Client: My target is a PUA domain-containing protein from the DPANN group, possibly just one domain of it.

Target: MKKHLSNSEVKEINLQLHNLYKSENFIDKKDVVILEDEIVKINNKAAFFYYTANNNNNGVEGNTAKIIVPILKMVLENNLDNYFYKNLKKVTVDMGAVKFVVSGADVMRPGIVNFDDRILKEEIVLIVDINHKKPLAVGKMMFSGDEAKALSSGKVVKNVHYVGDGVWKK

Starting minibinder: MSEKFKVEIEFEDEEEKELVKKMFKEYGIEYDFDGNEIDEENARKLKKILFKSAGDDEYEELSMKLLAPFSELFLKVED

A model of the two together, with the target as the first chain:
Amino acid sequence: MKKHLSNSEVKEINLQLHNLYKSENFIDKKDVVILEDEIVKINNKAAFFYYTANNNNNGVEGNTAKIIVPILKMVLENNLDNYFYKNLKKVTVDMGAVKFVVSGADVMRPGIVNFDDRILKEEIVLIVDINHKKPLAVGKMMFSGDEAKALSSGKVVKNVHYVGDGVWKK
Amino acid sequence: MSEKFKVEIEFEDEEEKELVKKMFKEYGIEYDFDGNEIDEENARKLKKILFKSAGDDEYEELSMKLLAPFSELFLKVED
């Protein structure tokens, strides 16, 4: 279903983006915003998608479990000179992990060489390589950064969006 | 002669193989598709190409997929 969003609906999206990513009115009043199949398009370019997070502490409010997530195509634009590349916290993986991350695998603790400071549990992050900080995927933290640092093994970042997945193809 | 490295690319189909050939031709990358070999000079050039996020369109998906087979070689070559 395709829906042209009203000014009040755009204000709600801007509030969601502010709360999650600290942006200041990321979507301008003049922008044309369309919601189609959980994809938010700004001026006919896919920019965000709604991801269903499995953290229903109250159990029955499934609609409030959706979070807005930046699309990797947007993060890669303008030679990385964009708000979300600059402002999303990053989890840095070694070169040995690159092949798994770009193929959609969750990130294992041993493959991680750095967490940005103050990453929260369930926070949306960029998974980047050690040498060039190239975005390889968009991830969701399964632990806080401090908790993950204390682990020696296991999955610590969920891969929620990578090149060539269903979201990328939209 | 330059040192040559074995790197096998797994193509999903012939269409993908032709697209990689097109990409490599456009960027001036010499890779032996029959012998699965690349020399150090071309490996360094390919590393630069795959890790730069310039372009952001036609070859971006292919560039990301190619990181997998070449990642170990890229540990061995300078930027």

Where is the site?

Consultant: The binder's second and third helices meet a surface including the target's L76, M95, K99, K134, V163 and W168. All structures and binding changes here are computed predictions, not measurements.

Client: Binder A54 grazes target N79, while binder E60 packs against L76 and forms a salt bridge with K134. Is A54G/E60I predicted to bind better?

Consultant: Yes, and it becomes the current lead. G54 brushes target L76, N79, L80 and K134; I60 packs against L76 and W168. Binder S53 loses its hydrogen bond to K134. Nonpolar packing may outweigh the lost polar contacts, but neither mutation is tested alone.

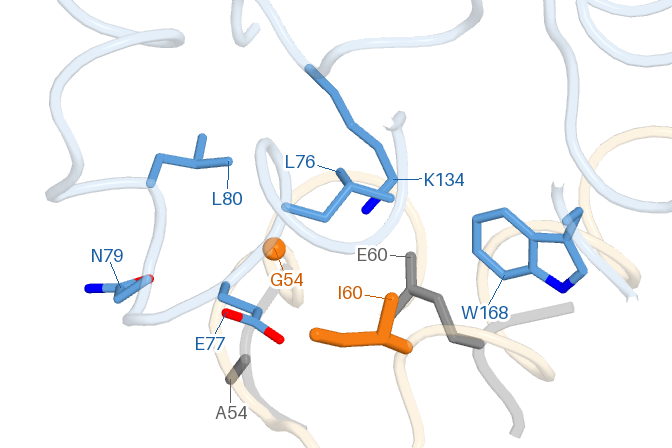
A54G/E60I near target L76, N79, K134 and W168, with old side chains gray, new ones orange and target residues blue. Dashes in these pictures mark polar contacts in a single prediction; a bond that most other predictions lack is treated as absent in the text.

Client: L50, in helix 2, makes a backbone hydrogen bond to target K134. Is L50E bad news for binding?

Consultant: Yes, predicted binding is far worse, with no reliable placement. Leucine's side chain may support the binder's own fold, though that is inference.

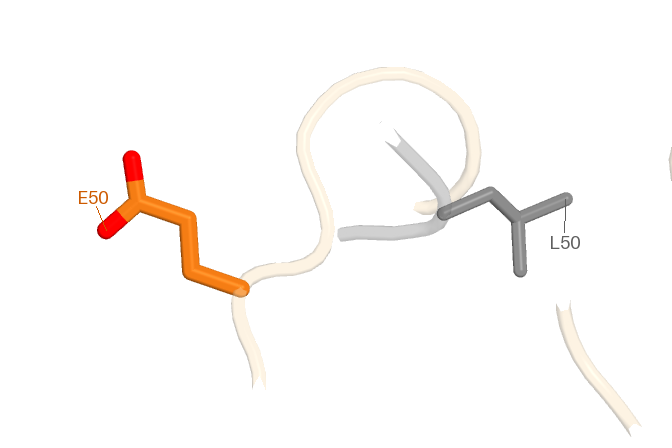
L50E, overlaid on the earlier pose.

Client: The binder's last residue, D79, hydrogen-bonds to target N131. Should D79E be avoided?

Consultant: No, it boosts predicted binding and joins the current lead. E79 hydrogen-bonds to and rests against target H132, probably thanks to its extra reach. Binder I60 also gains contact with E77.

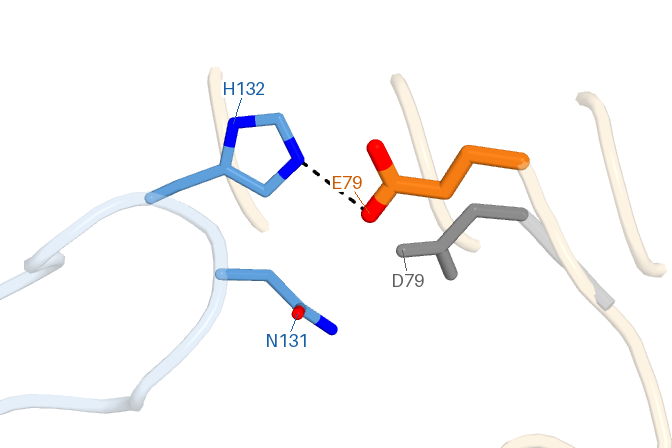
D79E with target N131 and H132.

Client: I60, in helix 3, lies against target L76 and E77. Does I60F push affinity up or down?

Consultant: Far down, the model predicts. F60 contacts target L76 and W168, but binder M64 loses L76. The ring may be too bulky to share that surface.

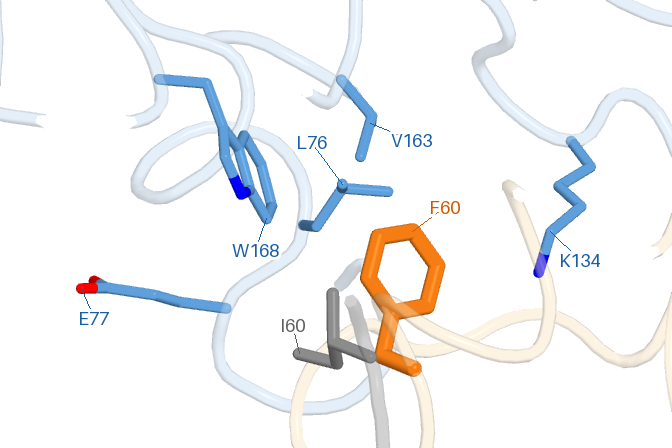
I60F with target L76, E77 and W168.

Client: E72, in helix 3, packs against target K99 and forms a salt bridge with it. Evaluate E72M.

Consultant: Predicted affinity decreases. M72 finds no lasting contact, and binder I60 loses target E77. Uncharged methionine cannot pair with the lysine, which likely explains the drop.

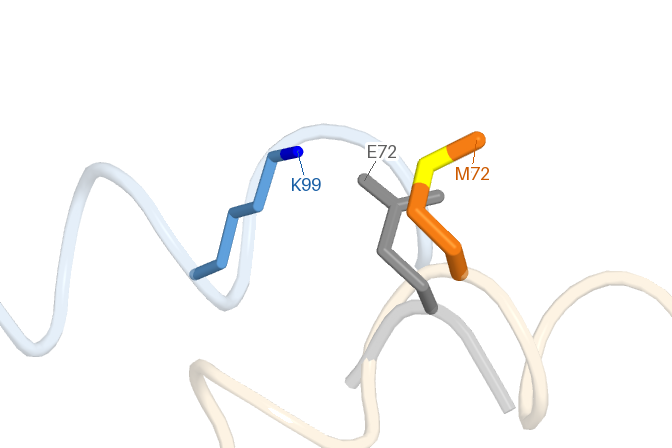
E72M with target K99.

Client: E61, in helix 3, hydrogen-bonds to and leans on target W168. Does E61L make the binder stick better?

Consultant: No, predicted binding is much worse. L61 only skims target V102 and V163, and the binder shifts: despite new contacts elsewhere, its F51 loses M95 and D129, and its I60 loses L76. The hydrogen bond probably helps fix the orientation.

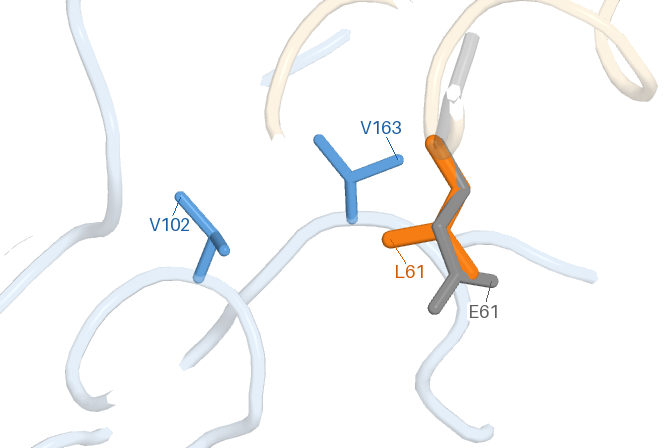
E61L near target V102 and V163, with the old binder overlaid on the new pose.

Client: Back to E72 and its salt bridge with target K99: is the E72D variant the better binder?

Consultant: Yes, predicted better, so the current lead now carries A54G/E60I/E72D/D79E. D72 keeps both the packing and the salt bridge. The contacts don't explain the gain, though a shorter acid may give up less flexibility on binding.

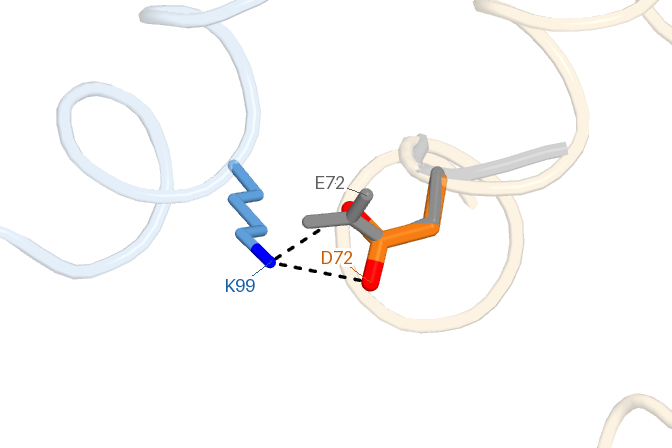
E72D with target K99.

Client: I60 now touches target L76, E77 and W168, and E61 hydrogen-bonds to W168. Does I60L/E61P hurt?

Consultant: Yes, severely in the prediction, and no trustworthy pose emerges. Proline removes the hydrogen bond and may distort helix 3, but leucine's share cannot be separated.

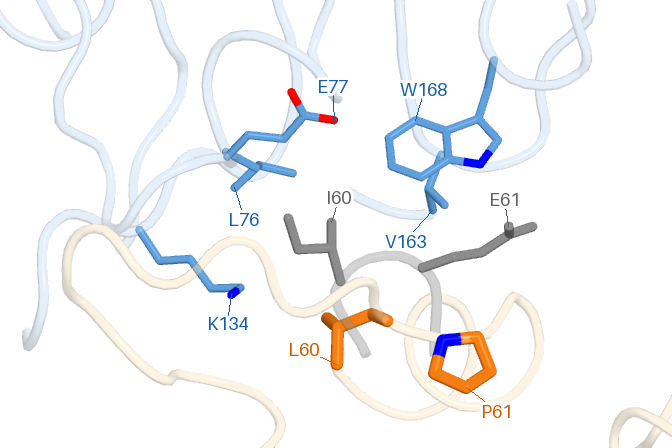
I60L/E61P on the earlier pose, near target L76, E77 and W168.

Client: The backbone of loop residue G54 hydrogen-bonds to target N79. Should I steer clear of G54H?

Consultant: Yes, predicted binding drops sharply. H54 only grazes target L76, N79 and K134. Binder S53 and G55 gain hydrogen bonds, but packing on target V98, L80 and E77 is lost. The loop probably needs glycine's small size or backbone freedom.

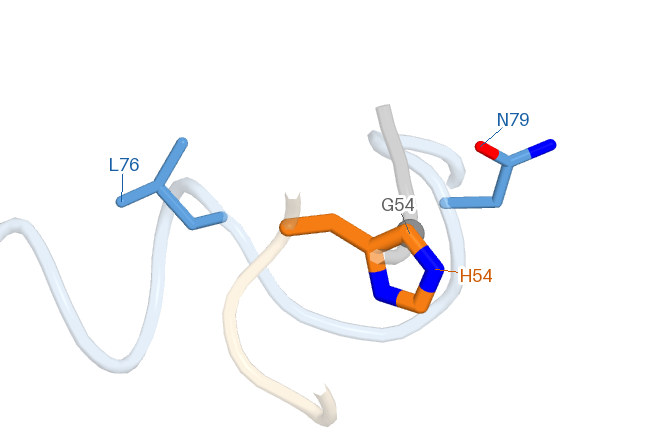
G54H near target L76 and N79, with the old binder overlaid on the new pose.

Client: Loop residue S53 rests on target L80, and K65 in helix 3 brushes V163. Which way does S53D/K65R move affinity?

Consultant: Down, by prediction. D53 keeps target L80 and adds a hydrogen bond to N79, R65 still brushes V163, and binder F51 loses V98. That loss might matter, but neither mutation can be singled out.

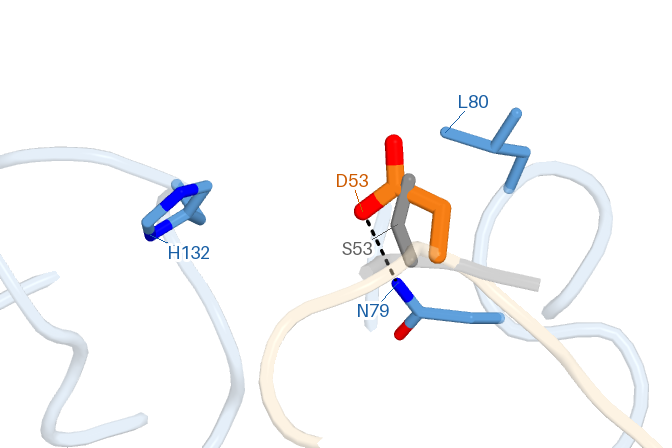
S53D with target N79, L80 and H132.

Client: M64, in helix 3, nestles against target L76, L136 and V163. Assess the effect of M64S.

Consultant: Predicted affinity falls steeply. S64 retains only V163. Other binder residues gain contacts with K134 and V163, but its D57 and I60 lose target E77, and D57 also loses N78. Serine seems too small and polar for this hydrophobic patch.

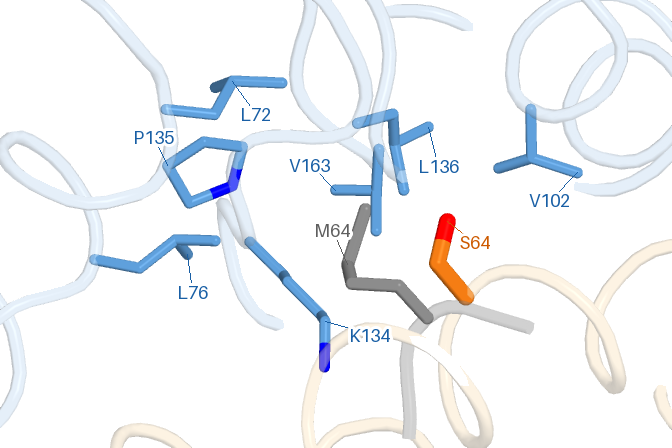
M64S with target L76, L136 and V163.

Client: In helix 3, L67 contacts target V98, V102 and K134, and S71 contacts K99. Does L67V/S71Q improve binding?

Consultant: No, it is predicted to be far worse, with no dependable binding mode. Valine is shorter and less suited to helices, while glutamine could crowd K99; either might be responsible.

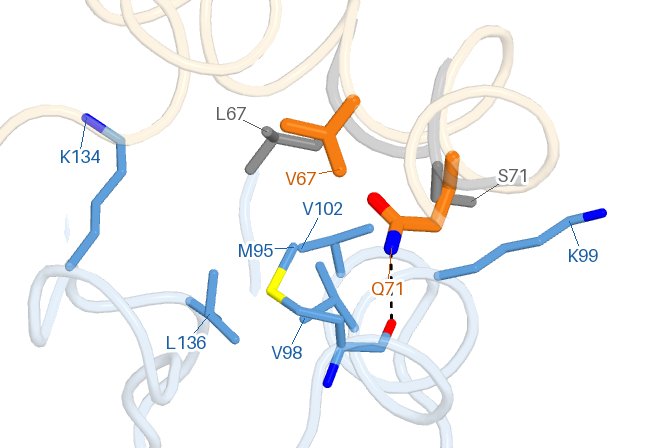
L67V/S71Q with target V98, K99, V102 and K134.

Client: L50 bonds to target K134 through its backbone. Is L50I expected to be the better binder?

Consultant: No, predicted much worse. That bond survives and binder M64 gains K134, but F51 loses target V98, and D57 loses E77 and N78. Branching near the backbone may disturb helix 2, suggesting that hydrophobicity alone is insufficient.

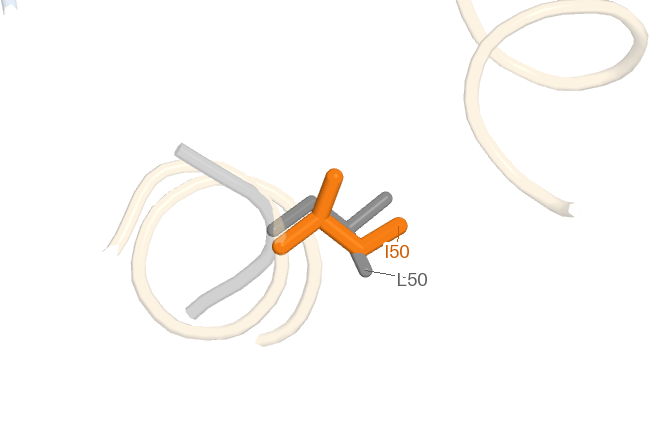
Close-up of L50I.

Client: L50 has that backbone bond, and E79 hydrogen-bonds to target H132. Is L50W/E79R bad news?

Consultant: Yes, predicted binding collapses, without a credible pose. Tryptophan adds bulk at a sensitive position and arginine reverses the charge beside H132, so the blame is unresolved.

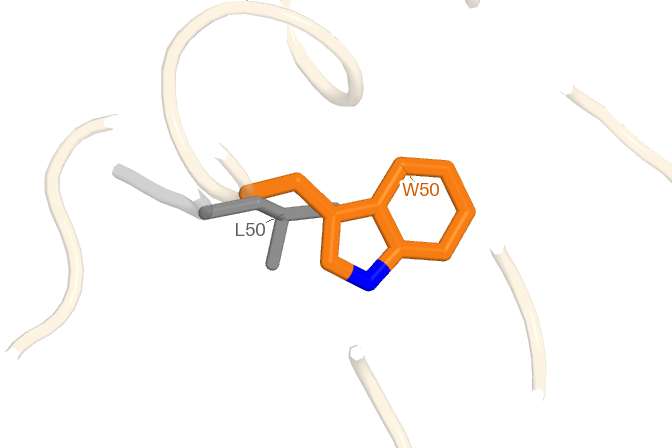
Close-up of L50W.

Client: F51, in helix 2, packs against target M95, V98, D129, H132 and K134. Is F51P one to avoid?

Consultant: Yes, predicted binding plunges and the binder's placement is uncertain. Proline removes a broad aromatic surface and probably disrupts the helix too.

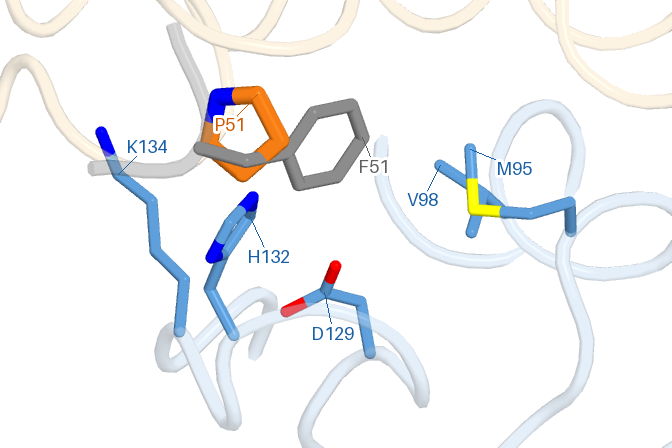
F51P with target M95, V98, D129, H132 and K134.

Client: With L50 bonded to target K134 and S53 against L80, does L50E/S53W raise or lower affinity?

Consultant: It lowers predicted affinity greatly, leaving no convincing pose. L50E does that alone, so this reveals little about tryptophan.

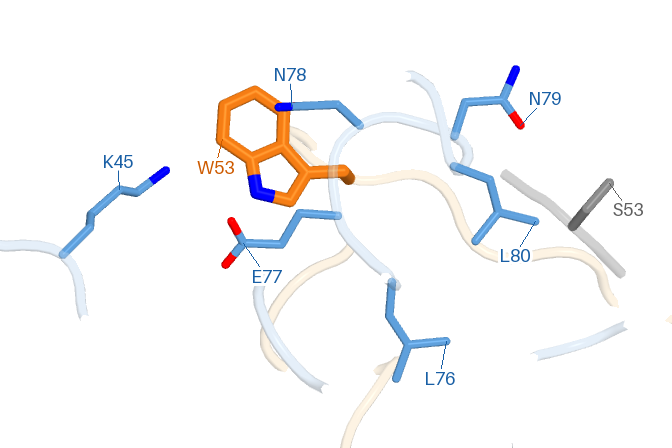
S53W on the earlier pose, near target N78, N79 and L80.

Client: Loop residue D57 lies against target E77 and hydrogen-bonds to the backbone of N78. Evaluate D57S.

Consultant: Predicted affinity decreases. S57 holds no stable contact, and binder I60 loses target E77, although M64 gains K134. Serine is probably too short to secure the target's loop.

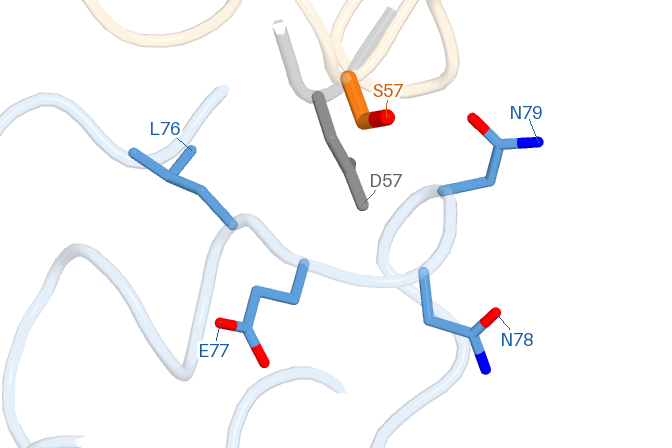
D57S with target E77 and N78.

Client: Which design comes out best?

Consultant: The current lead, A54G/E60I/E72D/D79E, predicted to bind far better than the start, with a confidently modelled interface.

Final sequence: MSEKFKVEIEFEDEEEKELVKKMFKEYGIEYDFDGNEIDEENARKLKKILFKSGGDDEYIELSMKLLAPFSDLFLKVEE

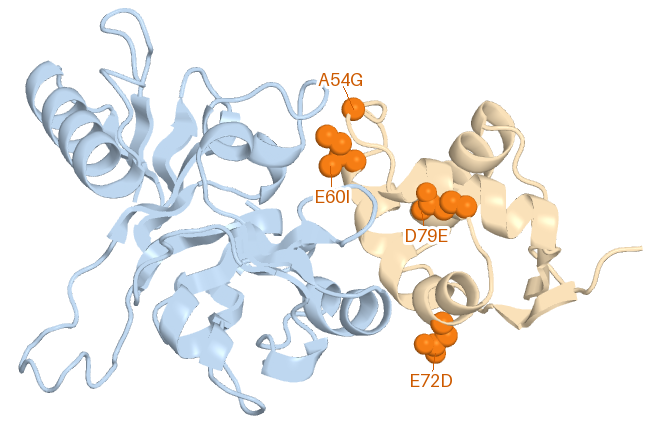
The final complex, with the target pale blue, the binder pale orange and changed side chains as orange spheres.

Client: What does this target want from a binder?

Consultant: The predictions favor a hydrophobic center: binder F51 over target M95 and V98, I60 against L76 and W168, and M64 across L76, L136 and V163. L67 adds packing on V98 and V102, though it is never changed alone.

Around that center, they favor acidic binder side chains with suitable reach: D57 to the target's N78 backbone, E61 to W168, D72 to K99 and E79 to H132. They also favor leucine at binder position 50 and glycine at 54, whose backbones bond to target K134 and N79.

They argue against helix prolines, extra bulk at 54 or 60, a small polar residue at 64, and uncharged replacements at 57, 61 or 72.